# Fitting a nanobody to a helical patch on transcription initiation factor IIB

How do you grip an oily surface with charges around its rim? At this site on transcription initiation factor IIB from Nitrososphaerota, helices present aliphatic and aromatic side chains beside lysines, an arginine and an aspartate. A binder has to cover the nonpolar parts without stranding polar groups away from water. Every structure and outcome here is computed, and none is measured.

The target: MNIKKGDLAACYRLLVKELDLKIPVVDSVQNVARIASKIGLSEKTKRHAIDILRRAEETKISAGKNPMALAATALYISCVIMGEGHTQRDFAEAANITEVTIRNRYKGLFALIKD

The starting nanobody: QVQLQESGGGLVAAGGSLRLSCAASGNISDIFAMGWYRQAPGKERELVASIVSRRYPNYADSVKGRFTISRDNAKNTVYLAMASLKPEDTAVYYCAAATYDTIITSVFDAEQYAYWGQGTQVTVSS

Co-folded model of the target and the binder:
């Protein structure tokens, strides 16, 4: 699947504007867009993952953590919630990280949307 | 370990309403998702509704608009409000829970729910 450079940039700009994101979250938004495009995730799942990452930045949970790992894990959580049926391995491969890395971030990120 | 205790089943006329309850106890802080599944005679257990947190309900197409899942955090209880009941809704209804320590791919997959209640019979007469 070929993704035009302009399409990725347009998606990025829309997401940043729609969610009123701060500069520190911007790299994570780019990573979400890249991973989601490789897997073929819905816009609803992408938006939910970005909201998780925004909350992680606001609460400093993301500090010192690999942005690619955070993006992949937020997408995995969102994918499970939305019922889209992809494995941790799918996200690990798309993000070029390990499933262990996703599991290590899982509980902390999910806590942001619990309650 | 998580324990689930169901209540609220029974016999109801078509068009009627019931409210099922599922109280969770034990290591409830580990719960990721809770839901209701049902099994009619000769059929596979199927998702009715699930909820992650209080914010992310999911419904089987066959019950959308008629059933509502909700959660009371103070009581650690999940409810299924069933309205406009049909004879095809007749089944044993099971409460299920999934925790953080299992890898799941979808809240729609019953095999990924580690904890189950005993089941409560719902019978809808015509």

Numbering is sequential along each chain and follows no antibody scheme. All swaps are in the nanobody, and each mutant is built on and compared with the best design so far, called the reference.

Mutant 1. Swapped into the starting design, V52R+Y56W is predicted to impair binding. In CDR2, Val52 rests on the target's Ile81 and Phe110, while Tyr56 hydrogen-bonds to the target's His48 and covers its Ile81 and Ile113. The mutant has no reliable placement. Added charge or bulk may suit this oily patch poorly, and both swaps are dropped.

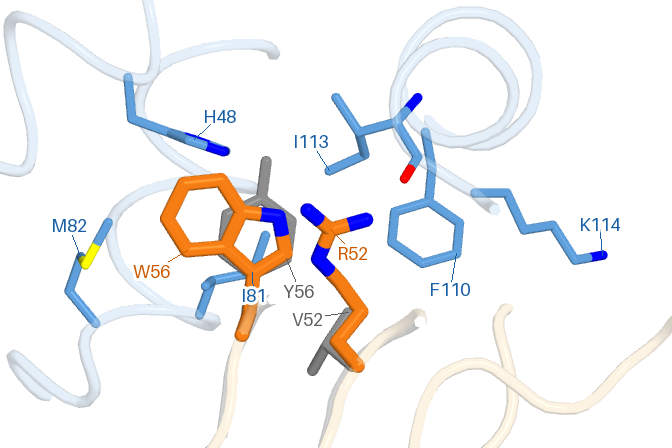
V52R+Y56W laid onto the earlier pose, with old side chains gray, new ones orange and target residues, including His48, Ile81 and Phe110, blue. Only one of the repeated predictions is pictured each time, with dashes for its possible hydrogen bonds; the discussion ignores those that don't recur across predictions.

Mutant 2. F32R+Y56M is predicted to weaken binding. Phe32, in CDR1, lies against the target's Val80, Tyr106 and Phe110, which offer little to a charged arginine. Methionine also lacks the ring and hydroxyl of Tyr56. Either could matter, but the model settles on no clear pose. The reference stays.

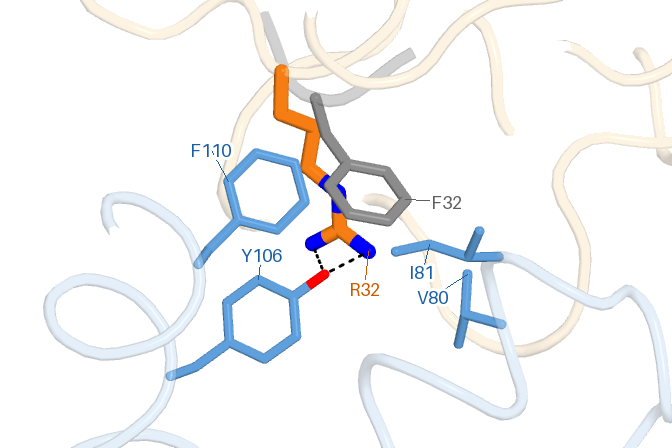
F32R beside the target's Val80, Ile81, Tyr106 and Phe110.

Mutant 3. For Y100S+I104V, predicted binding holds about steady. In CDR3, Tyr100 spans the target's Tyr106, Lys107, Phe110 and Lys114, hydrogen-bonding to the last; serine reaches only Tyr106. Val104 merely grazes the target's Tyr76, losing isoleucine's backbone hydrogen bond there and its contact with Val80. Those lost contacts seem to bring little net benefit, but neither swap is kept.

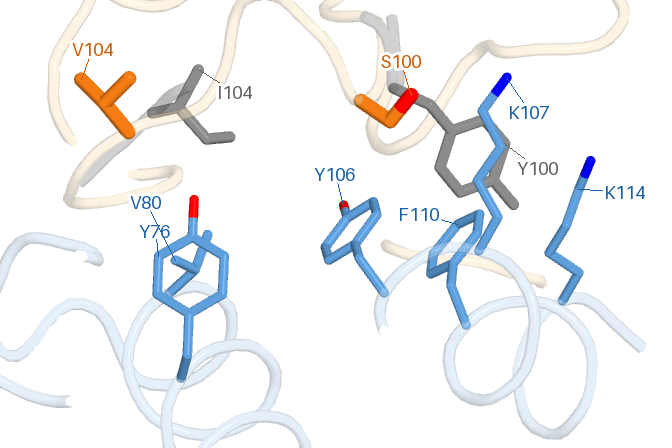
Y100S+I104V with the target's Tyr76, Val80, Tyr106, Lys107, Phe110 and Lys114.

Mutant 4. The R54N+I103E variant should bind about as well as the reference. CDR2 position 54 only brushes the target either way. In CDR3, Ile103 leans on the target's Gln88 and Arg103, whereas glutamate finds no lasting partner, even in that arginine. New hydrogen bonds to the target's Gly85 and Lys114 backbones may compensate. The reference is unchanged.

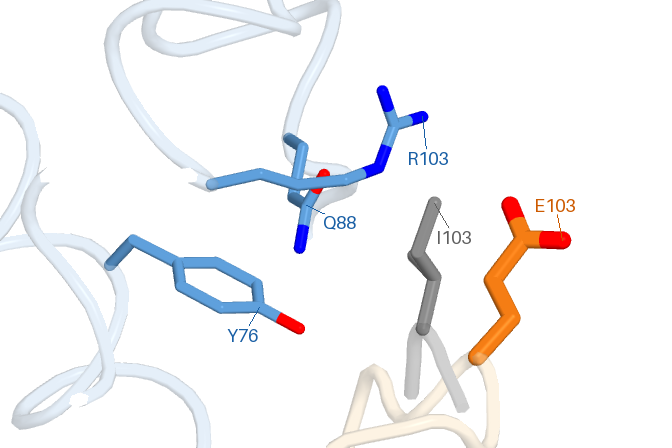
I103E near the target's Tyr76, Gln88 and Arg103.

Mutant 5. There is reason to expect that Y100A+I104A makes binding neither stronger nor weaker. Like serine, Ala100 touches only the target's Tyr106. Ala104 retains the backbone hydrogen bond to the target's Tyr76, and the binder's Ile103 takes over the contact with Val80. The loop appears able to rearrange around smaller residues. These swaps are also set aside.

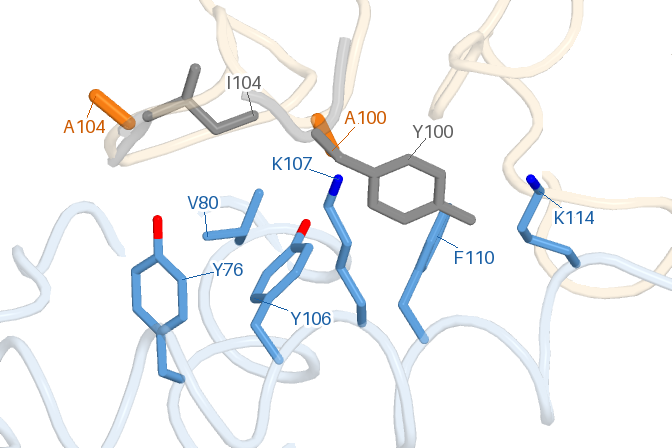
Y100A+I104A with the target's Tyr76, Val80, Tyr106, Lys107, Phe110 and Lys114.

Mutant 6. With I31V+Y100F, the modelled interaction is greatly reinforced. CDR1 position 31 hardly touches the target before or after. Phe100 gives up tyrosine's hydrogen bond to the target's Lys114 but still covers its Tyr106, Lys107 and Phe110. A ring with no hydroxyl to satisfy may sit more comfortably here. The binder's Phe32 also reaches the target's Ile81, and the binder's Arg55 pairs with the target's Asp115. This becomes the reference.

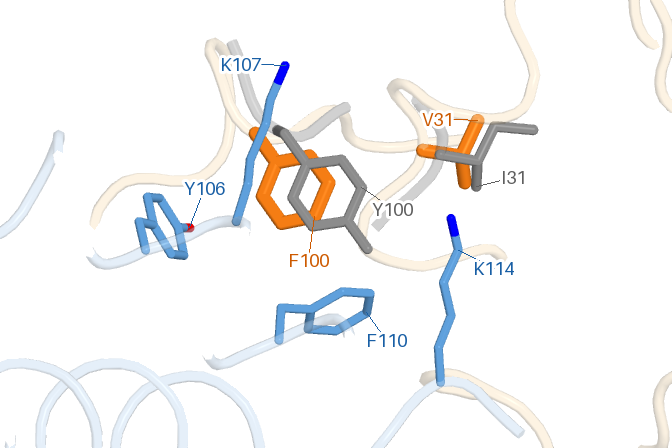
I31V+Y100F beside the target's Tyr106, Lys107, Phe110 and Lys114.

Mutant 7. Introduced into this new reference, D30S+Q112D is predicted to impair binding severely. Asp30, in CDR1, forms a salt bridge with the target's Lys107 that neutral serine cannot replace. CDR3 position 112 has no stable contact in either form. The binder's Arg55 also loses its bridge to the target's Asp115, so lost charge pairing is a plausible cause. Neither swap stays.

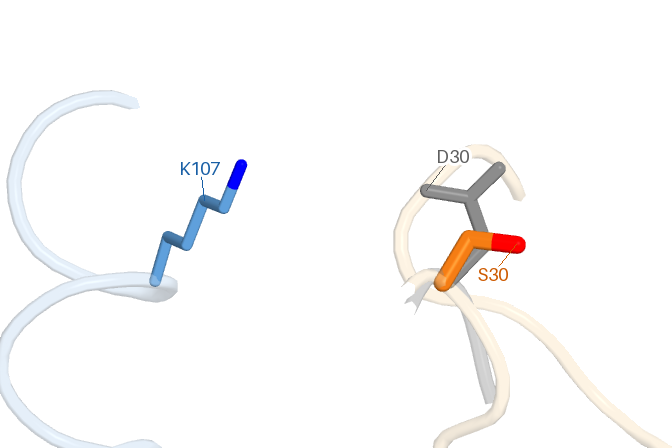
D30S near the target's Lys107.

Mutant 8. F32H+F100Y is predicted to weaken binding sharply. The two phenylalanines share the target's Tyr106 and Phe110, and both replacements bring polar atoms to that surface. This may be costly, although the mutant yields no trustworthy pose to inspect. Both phenylalanines remain.

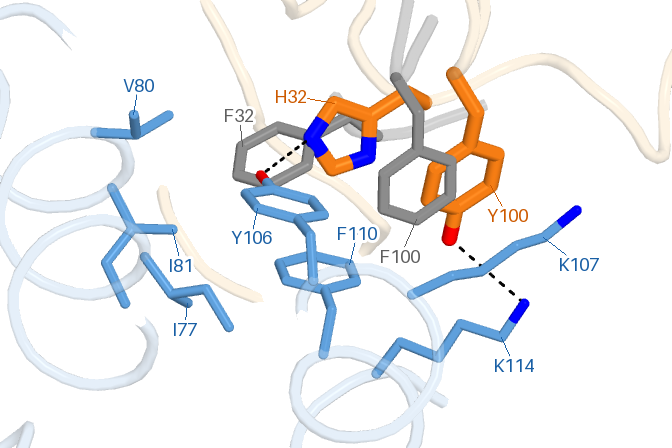
F32H+F100Y with the target's Val80, Ile81, Tyr106, Lys107 and Phe110.

Mutant 9. For Y56I+E111S, predicted binding improves. Ile56 stays against the target's His48 and Ile81, giving up tyrosine's hydrogen bond to His48 and its contact with Ile113. CDR3 position 111 has no steady contact before or after. A compact, branched side chain may fit position 56 well, though the contacts alone do not explain the gain. Both swaps enter the reference.

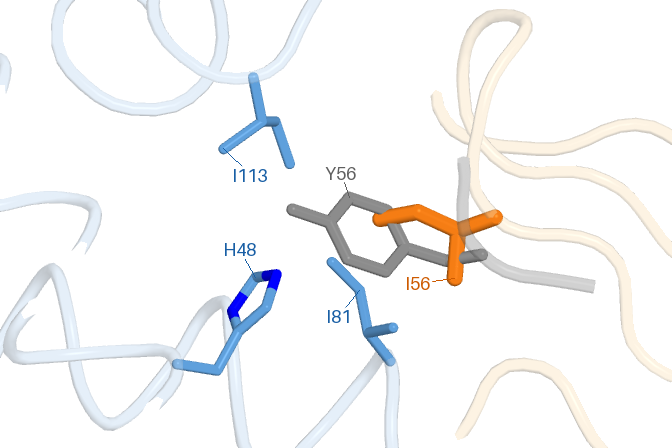
Y56I beside the target's His48, Ile81 and Ile113.

Mutant 10. The F32I+F108Y variant should bind far less tightly than the reference. Where Phe32 spans the target's Val80, Ile81, Tyr106 and Phe110, isoleucine touches only Phe110. In CDR3, Tyr108 stays on the target's Gly83 but trades contact with Met82 for a hydrogen bond to the Ile81 backbone. The shrunken footprint suggests that position 32 needs breadth as well as oiliness. The pair is discarded.

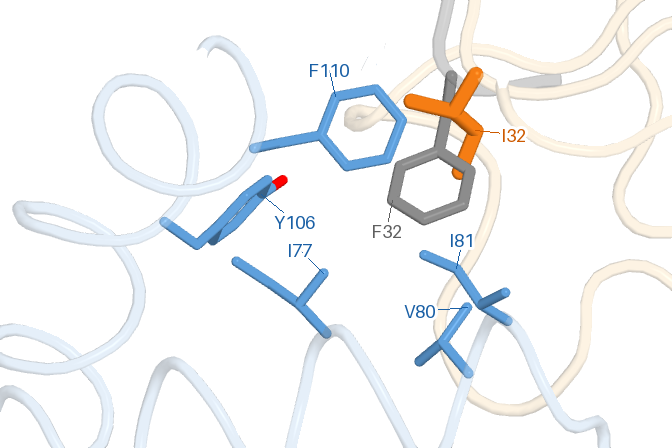
F32I with the target's Val80, Ile81, Tyr106 and Phe110.

Mutant 11. There is reason to expect that V52I+F100P makes binding much weaker. Isoleucine adds bulk where Val52 meets the target's Ile81 and Phe110. Proline removes the aromatic ring at position 100 and restricts the CDR3 backbone. No dependable pose emerges to separate these effects, and the reference stands.

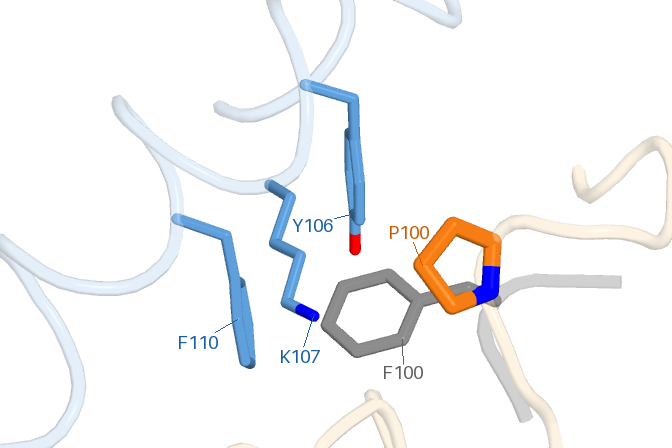
F100P near the target's Tyr106, Lys107 and Phe110.

Mutant 12. With F32Q+F100L, the modelled interaction is badly undermined. Both rings facing the target's Tyr106 and Phe110 are gone, one replaced by a polar amide and the other by a branched hydrocarbon. The mutant's placement is uncertain, perhaps because neither supplies a flat nonpolar face. Neither swap is kept.

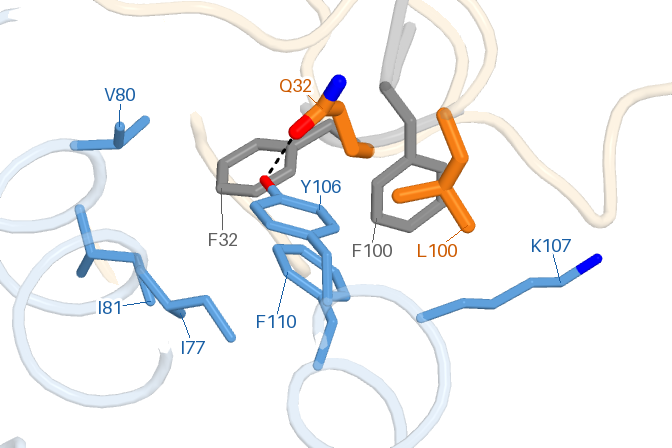
F32Q+F100L with the target's Val80, Ile81, Tyr106, Lys107 and Phe110.

Mutant 13. Swapped into the reference, R55K+F100P is predicted to impair binding heavily. The binder's Arg55, in CDR2, sits near the target's own Arg55, and lysine leaves that charge positive. Proline again displaces the ring covering the target's Tyr106, Lys107 and Phe110, and again there is no convincing pose. That shared swap is the likelier culprit, and both are dropped.

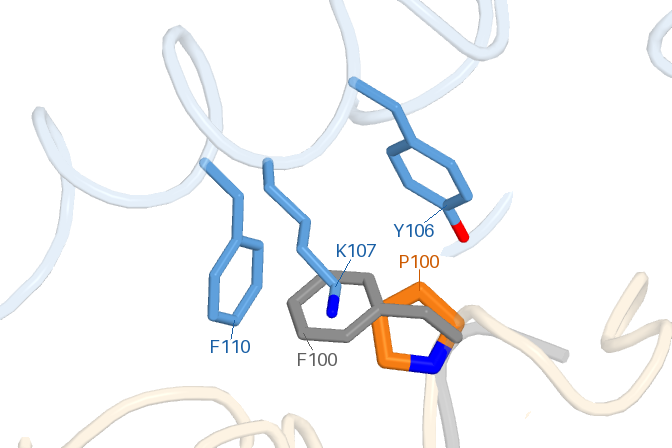
F100P laid onto the earlier pose, beside the target's Tyr106, Lys107 and Phe110.

Mutant 14. F32N+F108D is predicted to weaken binding greatly. Phe32 covers the nonpolar patch around the target's Val80 and Phe110, and Phe108 rests on its Met82 and Gly83. Small, water-loving replacements probably suit these spots poorly, and the model cannot place the mutant with confidence. The reference stays.

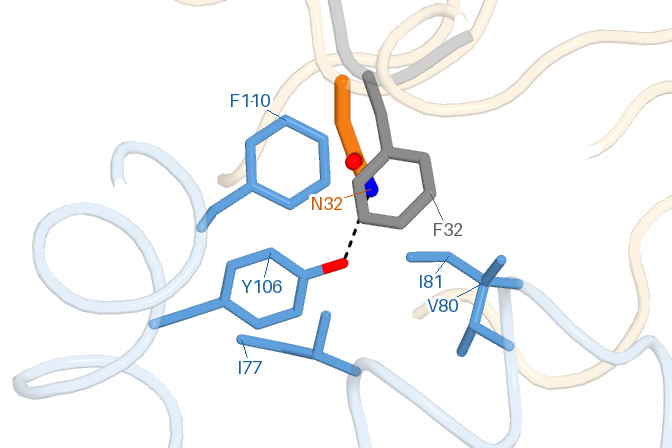
F32N with the target's Val80, Ile81, Tyr106 and Phe110.

Mutant 15. For V31I+P57I, predicted binding improves. The restored Ile31 just grazes the target's Phe110, where valine had no lasting contact, and CDR2 position 57 stays off the target. Some polar links to the target's Asp115 even disappear, so contacts do not explain the result. This becomes the reference. Since Val31 proves dispensable, Phe100 looks the likelier source of mutant 6's gain.

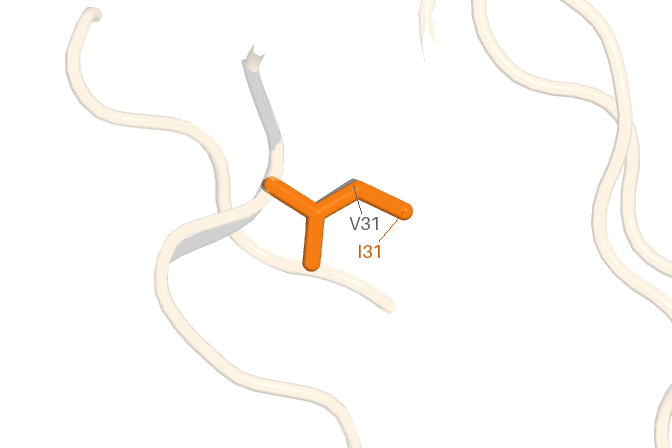
V31I, with no target residue close enough to be drawn.

Mutant 16. The F100D+I104L variant should bind far less tightly than the reference. Aspartate puts a charge where Phe100 covers the target's Tyr106, Lys107 and Phe110, while leucine reshapes the residue whose backbone bonds to the target's Tyr76. No reliable pose results. The nearby lysine apparently cannot rescue the pair, which is discarded.

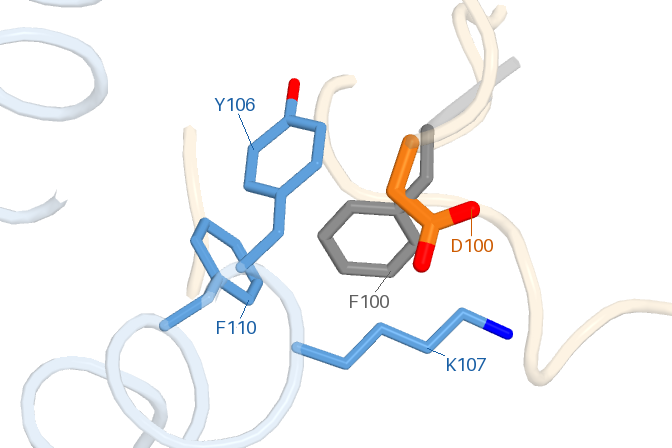
F100D laid onto the earlier pose, beside the target's Tyr106, Lys107 and Phe110.

Mutant 17. There is reason to expect that I56Y+F100Y makes binding much weaker. Tyr56 regains its hydrogen bond to the target's His48, and Tyr100 touches the same target residues as phenylalanine, with no hydrogen bond to Lys114. The contacts show no obvious loss, though accommodating the hydroxyls may cost more than it returns. The reference keeps Ile56 and Phe100.

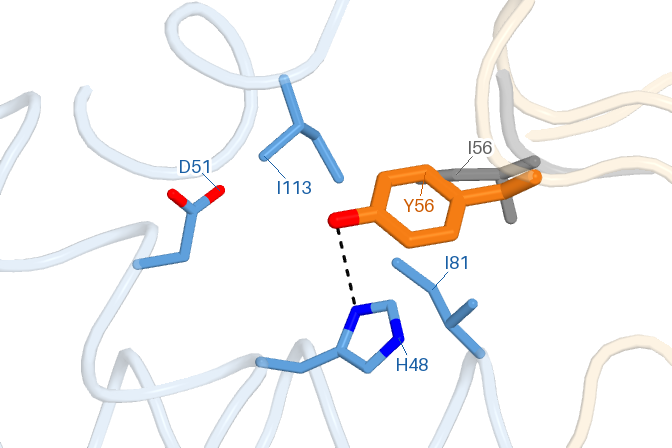
I56Y with the target's His48, Asp51, Ile81 and Ile113.

The best design overall is mutant 15, carrying Y56I+P57I+Y100F+E111S relative to the start. It is predicted to bind far better than the starting nanobody, with a confidently modelled interface.

Its sequence: QVQLQESGGGLVAAGGSLRLSCAASGNISDIFAMGWYRQAPGKERELVASIVSRRIINYADSVKGRFTISRDNAKNTVYLAMASLKPEDTAVYYCAAATFDTIITSVFDASQYAYWGQGTQVTVSS

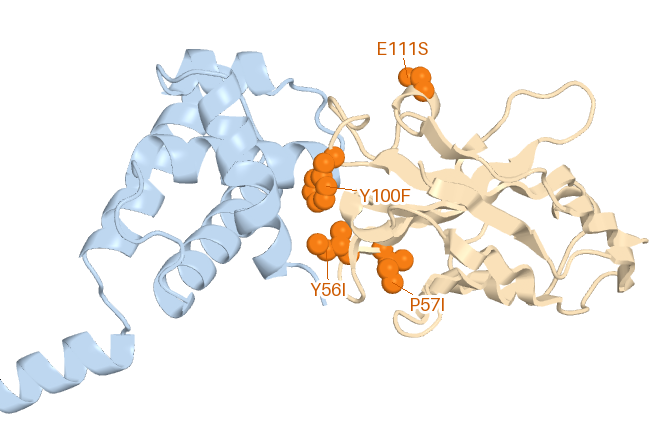
The final complex, with the target pale blue, the binder pale orange and side chains that differ from the start as orange spheres.

So what does this target want? Swaps always came in pairs, so single-position lessons are inferences. The predictions favor phenylalanine at binder positions 32 and 100, together covering the target's Val80, Ile81, Tyr106, Lys107 and Phe110. Every mutant replacing Phe32 fares worse. At position 100, serine and alanine roughly match tyrosine, but every mutant giving up phenylalanine falls far behind.

Around that core, the predictions favor compact aliphatic residues, Val52 and Ile56, against the target's Ile81, and the binder's Phe108 on the target's Met82 and Gly83. At the rim, they favor keeping the binder's Asp30 opposite the target's Lys107. Binder positions 103 and 104 look more forgiving, at least in the starting design. What they suggest avoiding is charge or polarity on the oily core, extra bulk at position 52, proline at position 100, and trading a good nonpolar fit for a hydrogen bond.